Side-chain replacements in a nanobody designed against a WXG100 protein

The target was a WXG100 family protein from Nocardiaceae, one of a group of small helical proteins exported by type VII secretion. The site was a helical surface on which hydrophobic side chains lay among histidines, serines and charged residues, mostly acidic.

Target sequence: MRKQMTQSRCAYRFSTLSESEAEFAVELDGLQTLATRLDGLIESIDRNVAELSAQAASVRSYWTGEAADAYTERHLAWHAAVSELTDEIFNVQARLRNAHHQYSDAVATNLRMLGRG

The binder was a 125-residue nanobody that began as: QVQLVESGGGSVQAGGSLRLSCAASGSVRRIRAVGWFRQAPGKEREGVAALSTRDGSTYYANSVKGRFTVSLDNAKNTVYLQMNSLKPEDTALYYCAAARLPPPDPLDPRYYDYWGQGTQVTVSA

Predicted starting complex, target first:
């Protein structure tokens, strides 16, 4: 990383391209970081849901009747709501990955046009 | 969006075997469980077999344990149901389903979000 920055050829040209490249690189890194953090959130939700699901199954193994059925219906509603939340998280993550891909393609195209390949 | 396409259904005599396939496409990273369900005429849809994508755990209805096996091919995004020693009471429309979150009862269809169109299995005496 540091070695690439020390190979600059012209202060004013590198300063202009470097600032634009640095801003582009920071934006790409920020998108990747946020996508990675969303992976962690999804994994945490998966773990917590699995634990709560195991507890719900354990309770139902010895608890029956109308009150227990009502508990199950509320748990179904909760499960559905969390499922919708995770869809929103996946949608945000998909947008971040698409944006990262588009920026990466633009950078690669610009480098090919400038002969930096 | 996740799309599920079943195949492999058909007619077979009692004691025979069939393998059902469920090809998943789209946002497959959302899937946390895949299940096989069946519905015979005049009956409610029931869970047959399921697989957790988190740890690979499998679940079976008592009526099919030892005869049916569920498995996952991650490279093909395909879940299989191998059905051996088939009986006439196994005759039903078989559905593949997927859940976005781990279900507390993997054989309860109410926890599943995505469904295929179904494939018919008919077992003659």
């Amino acid at each position: 990383m540091r070695k690439q920055m020390t190979q600059s050829r012209c202060a004013y040209r590198f300063s202009t391209l470097s600032e634009s490249e640095a801003e582009f690189a920071v934006e790409l890194d920020g998108l990747q970081t946020l996508a990675t953090r969303l992976d962690g959130l999804i994994e945490s939700i998966d773990r917590n849901v699995a634990e709560l699901s195991a507890q719900a199954a354990s309770v139902r193994s010895y608890w029956t009747g109308e009150a227990a059925d009502a508990y199950t219906e509320r748990h179904l509603a909760w499960h559905a709501a969390v499922s919708e939340l995770t869809d929103e998280i996946f949608n945000v993550q998909a947008r971040l990955r698409n944006a990262h891909h588009q920026y990466s393609d633009a950078v690669a195209t610009n480098l090919r046009m400038l002969g930096r390949g | 969006q996740v799309q599920l396409v079943e195949s492999g259904g058909g007619s077979v005599q009692a004691g025979g075997s069939l393998r059902l396939s469920c090809a998943a496409s789209g946002s497959v990273r959302r899937i946390r469980a895949v299940g096989w369900f069946r519905q015979a005429p005049g009956k409610e849809r029931e869970g047959v077999a399921a697989l957790s994508t988190r740890d690979g755990s499998t679940y079976y209805a008592n009526s099919v344990k030892g005869r049916f096996t569920v498995s996952l091919d991650n490279a093909k995004n395909t879940v299989y149901l191998q059905m051996n020693s088939l009986k006439p009471e196994d005759t039903a429309l078989y559905y593949c389903a997927a859940a976005r979150l781990p279900p507390p009862d993997p054989l309860d269809p109410r926890y599943y979000d995505y469904w295929g169109q179904g494939t018919q299995v008919t077992v003659s005496a």

Structures and outcomes were all computed, so they describe the predicted quality of the interface and were never checked by experiment. Residues are numbered sequentially along each chain, without an antibody numbering scheme. Each trial made replacements in the current lead, the best nanobody up to that point, within its binding loops CDR1, CDR2 and CDR3.

The first trial combined Arg29Ile and Arg30Leu in CDR1 with Arg100Ser in CDR3, and came out behind the starting design in the prediction. Binder Arg29 had formed a salt bridge with target Asp39, Arg30 with target Asp87, and Arg100 with target Glu84 and Asp87. The variant could not be placed reliably on the target. Removing so much positive charge opposite an acidic surface was a likely cause, although no one replacement could be singled out.

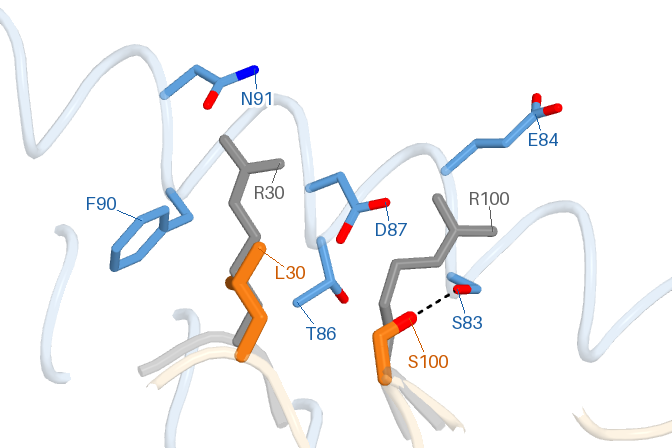
Arg30Leu and Arg100Ser near target Glu84, Asp87 and Phe90, with old side chains in gray, new ones in orange and target residues in blue. The close-ups each come from a single predicted structure, whose polar contacts are dashed; some don't hold up in repeat predictions, and the text doesn't count them.

Arg54Glu in CDR2, together with Leu101Tyr in CDR3, fell far behind. Binder Arg54 had only grazed target Ala50, whereas Leu101 had nestled against target Val49, His79, Val82 and Ser83. No dependable binding arrangement emerged. Tyrosine may have been too bulky for that largely nonpolar patch, and glutamate may have been unwelcome near an acidic surface.

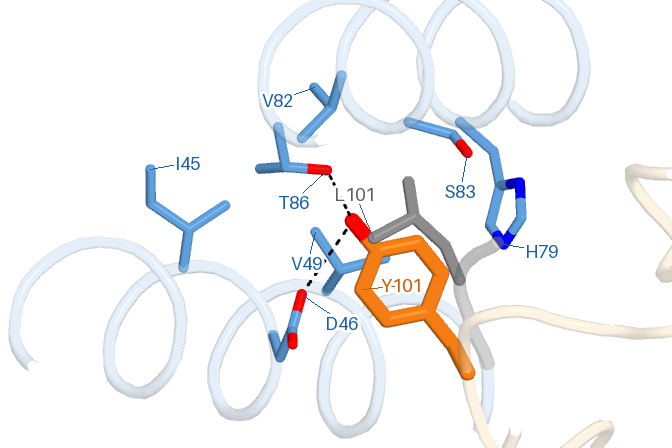
Leu101Tyr beside target Val49, His79, Val82 and Ser83.

Arg29Asn in CDR1 and Pro109Leu in CDR3 came out ahead in the prediction, and both were carried forward. Binder Arg29 had paired with target Asp39, rested on Phe90 and hydrogen-bonded to Gln93, but it had also lain close to the target's positive Arg97. Asparagine kept only a light contact with Phe90. Relief of charge repulsion may have outweighed the lost bonds, though an indirect effect of position 109, where neither residue made steady contact, remained possible.

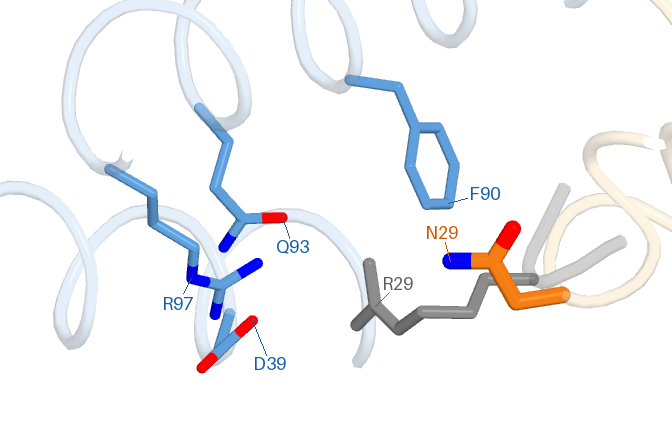
Arg29Asn with target Asp39, Phe90, Gln93 and Arg97.

The next trial joined Ala33Val and Val34Leu in CDR1 to Arg54Tyr; it moved ahead and became the current lead. None of the new side chains held a steady contact, and the faint contact of Arg54 with target Arg47 and Ala50 disappeared. Elsewhere, binder Pro104 gained packing on target Ala56 and Ala57, while Pro102 stopped packing on target Val49 and Tyr111 on target His75. The loops may have settled differently, but the contacts did not show which replacement mattered.

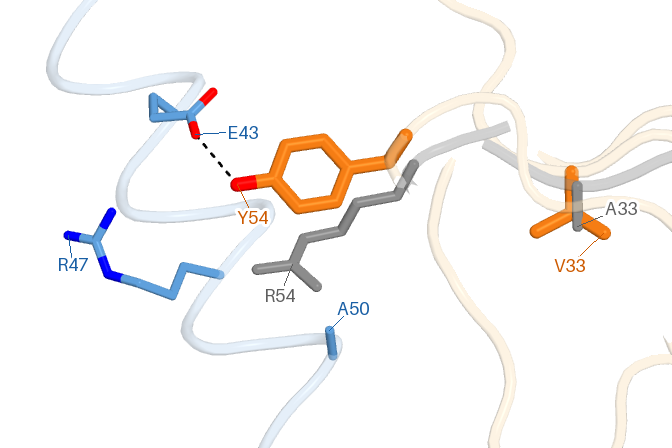
Arg54Tyr and Ala33Val, shown with target Glu43, Arg47 and Ala50.

Leu101Val, Pro102Leu and Arg110Pro, all in CDR3, left the design behind the current lead. The shorter Val101 no longer reached target Thr86, and Leu102 lacked the backbone hydrogen bond that proline had made to target His79. Pro110 still lay against target Leu76 but could not replace arginine's salt bridge to target Glu73. Binder Tyr111 also lost its hydrogen bond to target His75. Any of these losses could have contributed.

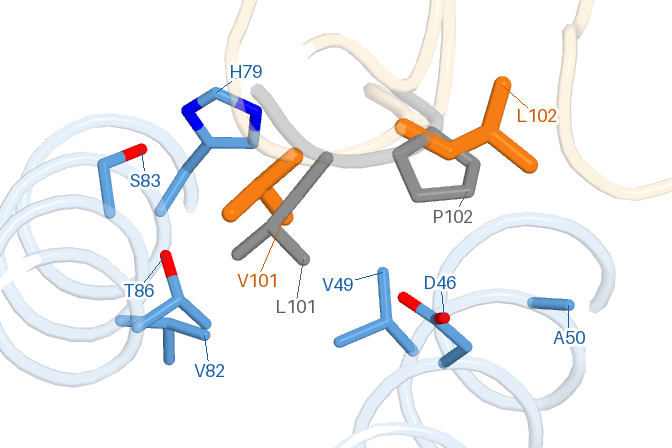
Leu101Val and Pro102Leu near target Val49, Ala50, His79 and Thr86.

Tried alone, Leu101Phe came out behind in the prediction. The ring kept leucine's packing partners and extended to target Ile45 and Asp46. However, the backbone hydrogen bonds from binder positions 101 and 102 to target His79 were lost, as was the salt bridge from binder Arg100 to target Glu84. The larger side chain apparently gained its extra packing by displacing the surrounding loop.

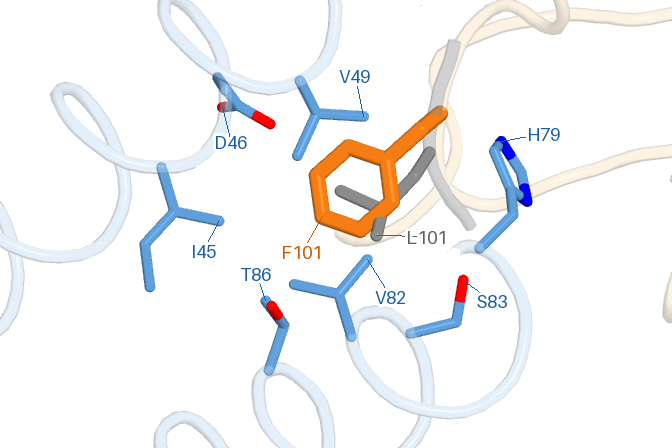
Leu101Phe among target Ile45, Asp46, Val49, His79 and Val82.

With Asn29Leu and Arg32Tyr in CDR1, the design trailed the current lead. Binder Asn29 had by now been resting on target Phe90, and Arg32 had both packed and formed a salt bridge with target Asp46. Neither new residue engaged the target steadily, and neighbouring Arg30 lost its bonds to target Asp87 and Asn91. Weaker charge pairing along CDR1 was a plausible explanation.

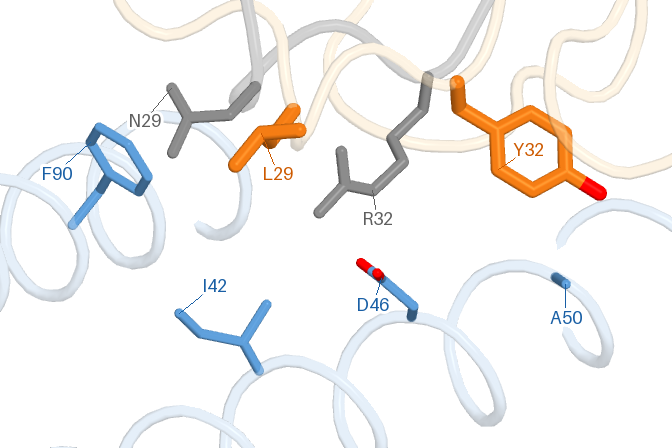
Arg32Tyr and Asn29Leu with target Ile42, Asp46 and Phe90.

Tyr54Arg, Arg100His and Leu101Lys together came out far behind, and no trustworthy complex was obtained. Binder Tyr54 had made no steady contact, so suspicion fell mainly on CDR3. Histidine, short and mostly neutral, would poorly reproduce arginine's salt bridges to target Glu84 and Asp87. Lysine would bring a charge to where leucine had covered target Val49 and Val82.

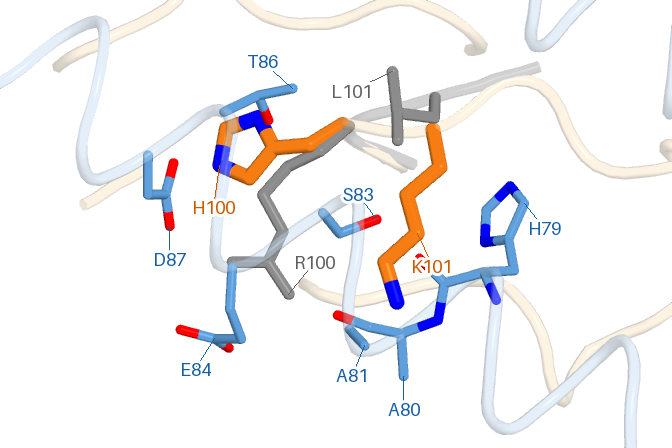
Leu101Lys and Arg100His laid onto the earlier design's pose, near target His79, Ser83, Glu84 and Asp87.

Asn29Arg, Val33Ala and Tyr54Arg restored starting residues, and the prediction put this variant behind. Binder Arg29 recovered its bonds to target Asp39 and Gln93, along with its proximity to target Arg97. Ala33 made no steady contact, Arg54 merely brushed target Ala50, and binder Pro104 withdrew from target Ala56 and Ala57. The result agreed with the earlier gains without separating their causes.

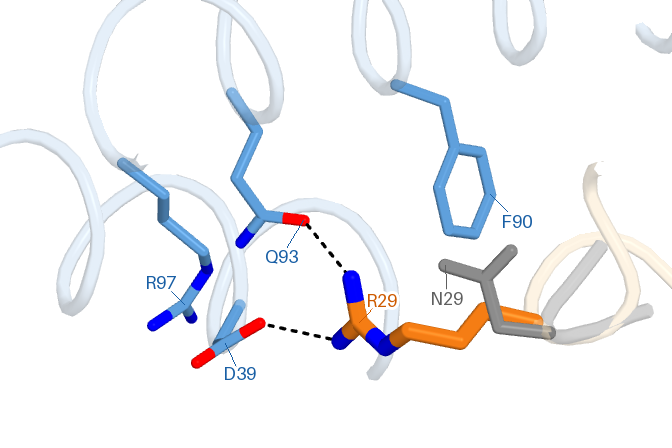
Asn29Arg beside target Asp39, Phe90, Gln93 and Arg97.

Tyr111Ser with Asp113Asn, both in CDR3, finished far behind the current lead. Binder Tyr111 had hydrogen-bonded to target His75 and lain across Leu76 and His79, which the small serine scarcely reached. Position 113 stayed at the fringe, near target Ser83. CDR1 also shifted, with binder Arg30 exchanging target Asp87 for Asp39. Loss of the ring's packing seemed the likelier cause, though it was not isolated.

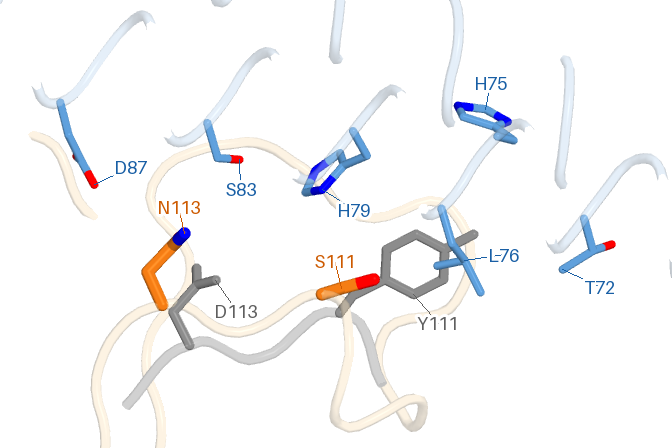
Tyr111Ser and Asp113Asn near target His75, Leu76, His79 and Ser83.

Pairing Pro102Leu with Tyr111Met put the design far behind in the prediction. Methionine still touched target Leu76 and His79 but offered no hydrogen bond to His75. Leu102 kept its contacts with target Ala50 and Ser53 while again losing the backbone bond to His79. The visible losses were modest for such a large setback, so exchanging rigid rings for flexible chains may have carried a further cost.

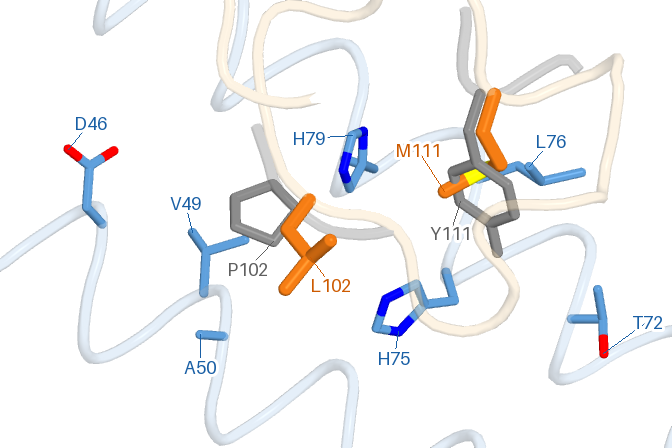
Pro102Leu and Tyr111Met with target Ala50, His75, Leu76 and His79.

Arg30Ile in CDR1 and Pro104Trp in CDR3 came out far behind, leaving the nanobody's position uncertain. Binder Arg30 had engaged target Asp87, Phe90 and Asn91, and Pro104 had fitted against target Ser53, Ala56, Ala57 and His75. Small target residues allow a loop to approach closely, so there may have been no room for tryptophan, although this trial could not separate that from the lost charge.

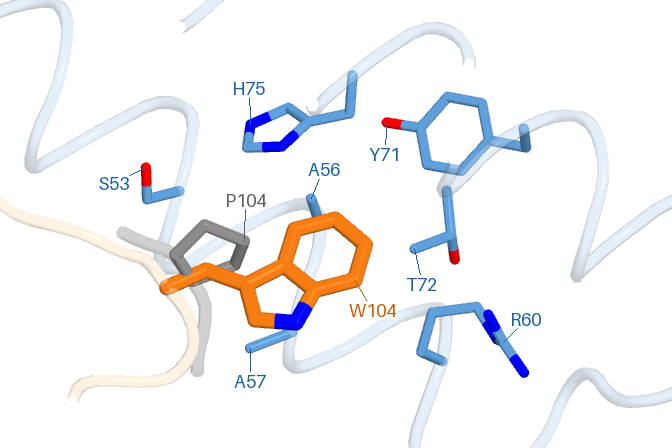
Pro104Trp near target Ser53, Ala56, Ala57 and His75.

Tyr54Leu on its own ran about level with the current lead and was not kept. Leucine packed against target Asp46, whereas tyrosine had lacked a steady partner, and binder Pro102 regained target Val49. Added contact from this part of CDR2 thus brought no evident predicted benefit.

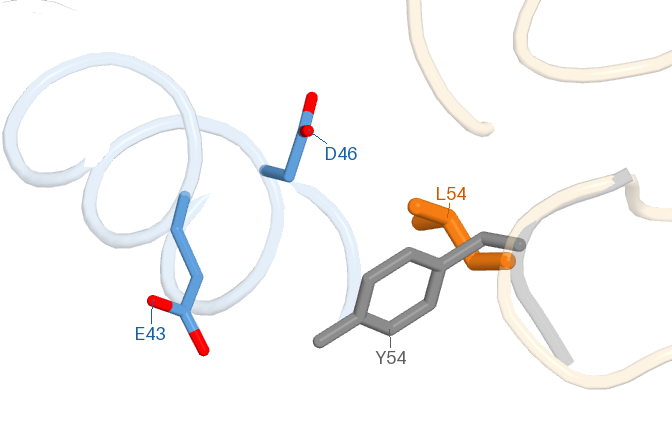
Tyr54Leu beside target Glu43 and Asp46.

The single replacement Arg110Lys dropped far behind in the prediction. Arginine had formed a salt bridge with target Glu73 and leaned on Leu76, and with lysine the complex could not be modelled reliably. Lysine keeps the charge but lacks arginine's reach and flat guanidinium group. Yet the earlier variant with proline here had lost the salt bridge and suffered less, so the contacts did not explain the size of this drop.

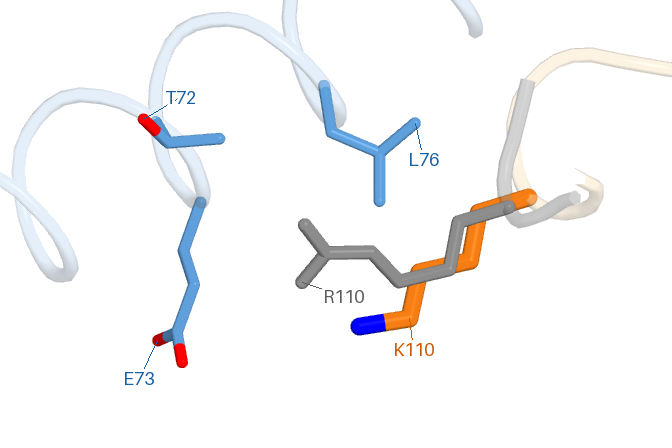
Arg110Lys with target Thr72, Glu73 and Leu76.

Arg30Glu reversed a charge in CDR1 and came out roughly even, leaving the current lead in place. Glutamate stayed against target Phe90 but lost the hydrogen bond to Asn91 and faced Asp87 with a like charge. New hydrogen bonds from binder Arg100 and Asp113 to target Ser83 may have compensated. The salt bridge at position 30 therefore appeared dispensable in this design.

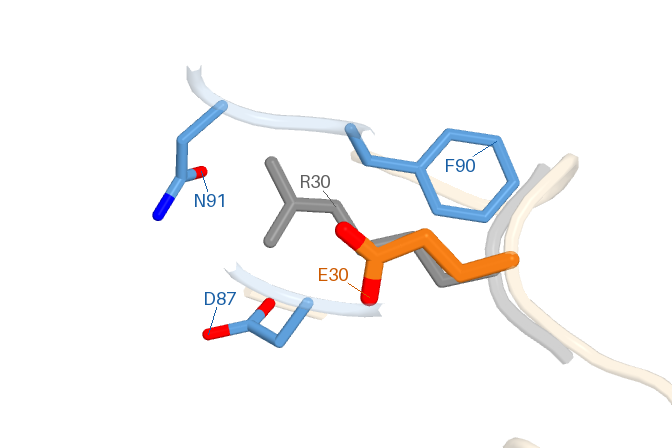
Arg30Glu near target Asp87, Phe90 and Asn91.

For Pro103Leu in CDR3 the prediction was essentially unchanged, and proline was retained. Proline had only skimmed target Ser53 and His79, whereas leucine packed against His79. Against this and other packing gains, binder Leu101 lost its backbone bond to target His79 and Pro104 left target Ala56, so the changes seemed to cancel.

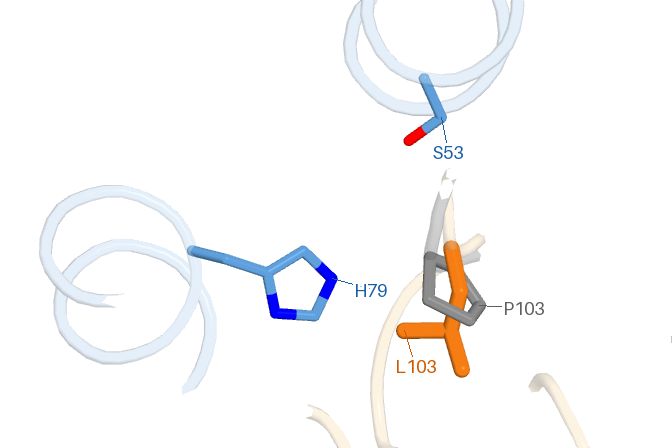
Pro103Leu beside target Ser53 and His79.

Tyr111Trp, made alone, came out ahead in the prediction and was adopted. Tryptophan gave up tyrosine's hydrogen bond to target His75 and packed against that residue instead, while still covering target Leu76 and His79. The broader ring apparently outweighed losses elsewhere, including the backbone bond from binder Pro102 to target His79. Read alongside the serine and methionine variants, this suggested that aromatic surface mattered more here than the hydroxyl group.

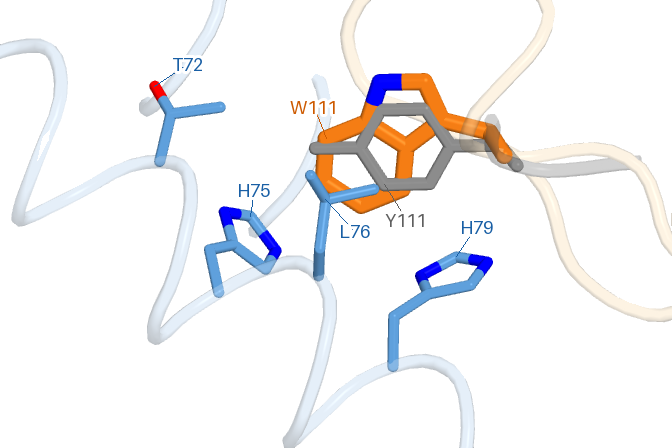
Tyr111Trp with target Thr72, His75, Leu76 and His79.

The best design overall carried Arg29Asn, Ala33Val, Val34Leu, Arg54Tyr, Pro109Leu and Tyr111Trp. It came out far ahead of the starting nanobody in the prediction, with a confidently modelled interface in which binder Tyr54 now rested on target Asp46, Arg47 and Ala50.

Final sequence: QVQLVESGGGSVQAGGSLRLSCAASGSVNRIRVLGWFRQAPGKEREGVAALSTYDGSTYYANSVKGRFTVSLDNAKNTVYLQMNSLKPEDTALYYCAAARLPPPDPLDLRWYDYWGQGTQVTVSA

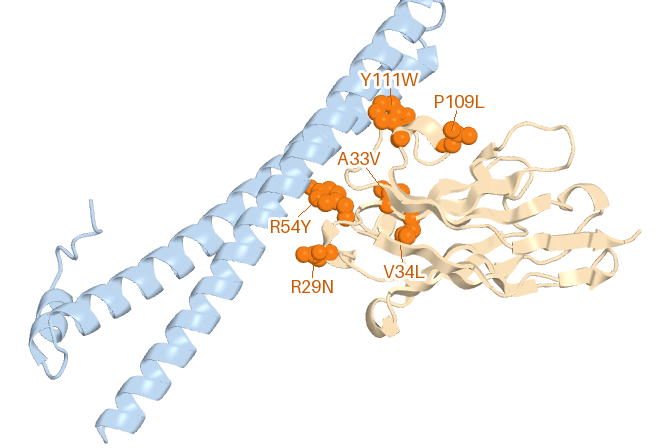
The whole final complex, with the target in pale blue, the binder in pale orange and side chains that differ from the start as orange spheres.

The predictions favored a binder whose interface was carried mainly by CDR3. They preferred a large aromatic residue at position 111, tryptophan above the others tried, across target His75, Leu76 and His79. At 101 they preferred leucine, against target Val49 and Val82, and at 110 arginine, beside target Glu73. Compact prolines at 102 and 104 followed the target helix from Ala50 to Ala56, while binder Arg32 met target Asp46 and binder Arg100 met target Glu84 and Asp87, although these four positions were only varied in combination. Designs with a small neutral asparagine at 29, near target Phe90, fared better than those with arginine, again alongside other replacements, and positions 30, 54 and 103 each tolerated a change.

The predictions argued against aromatic or charged residues at 101, bulk at 104, lysine at 110, nonaromatic residues at 111 and the removal of several arginines at once. Extra contacts alone did not put a design ahead, and were best judged together with what the neighbouring residues lost.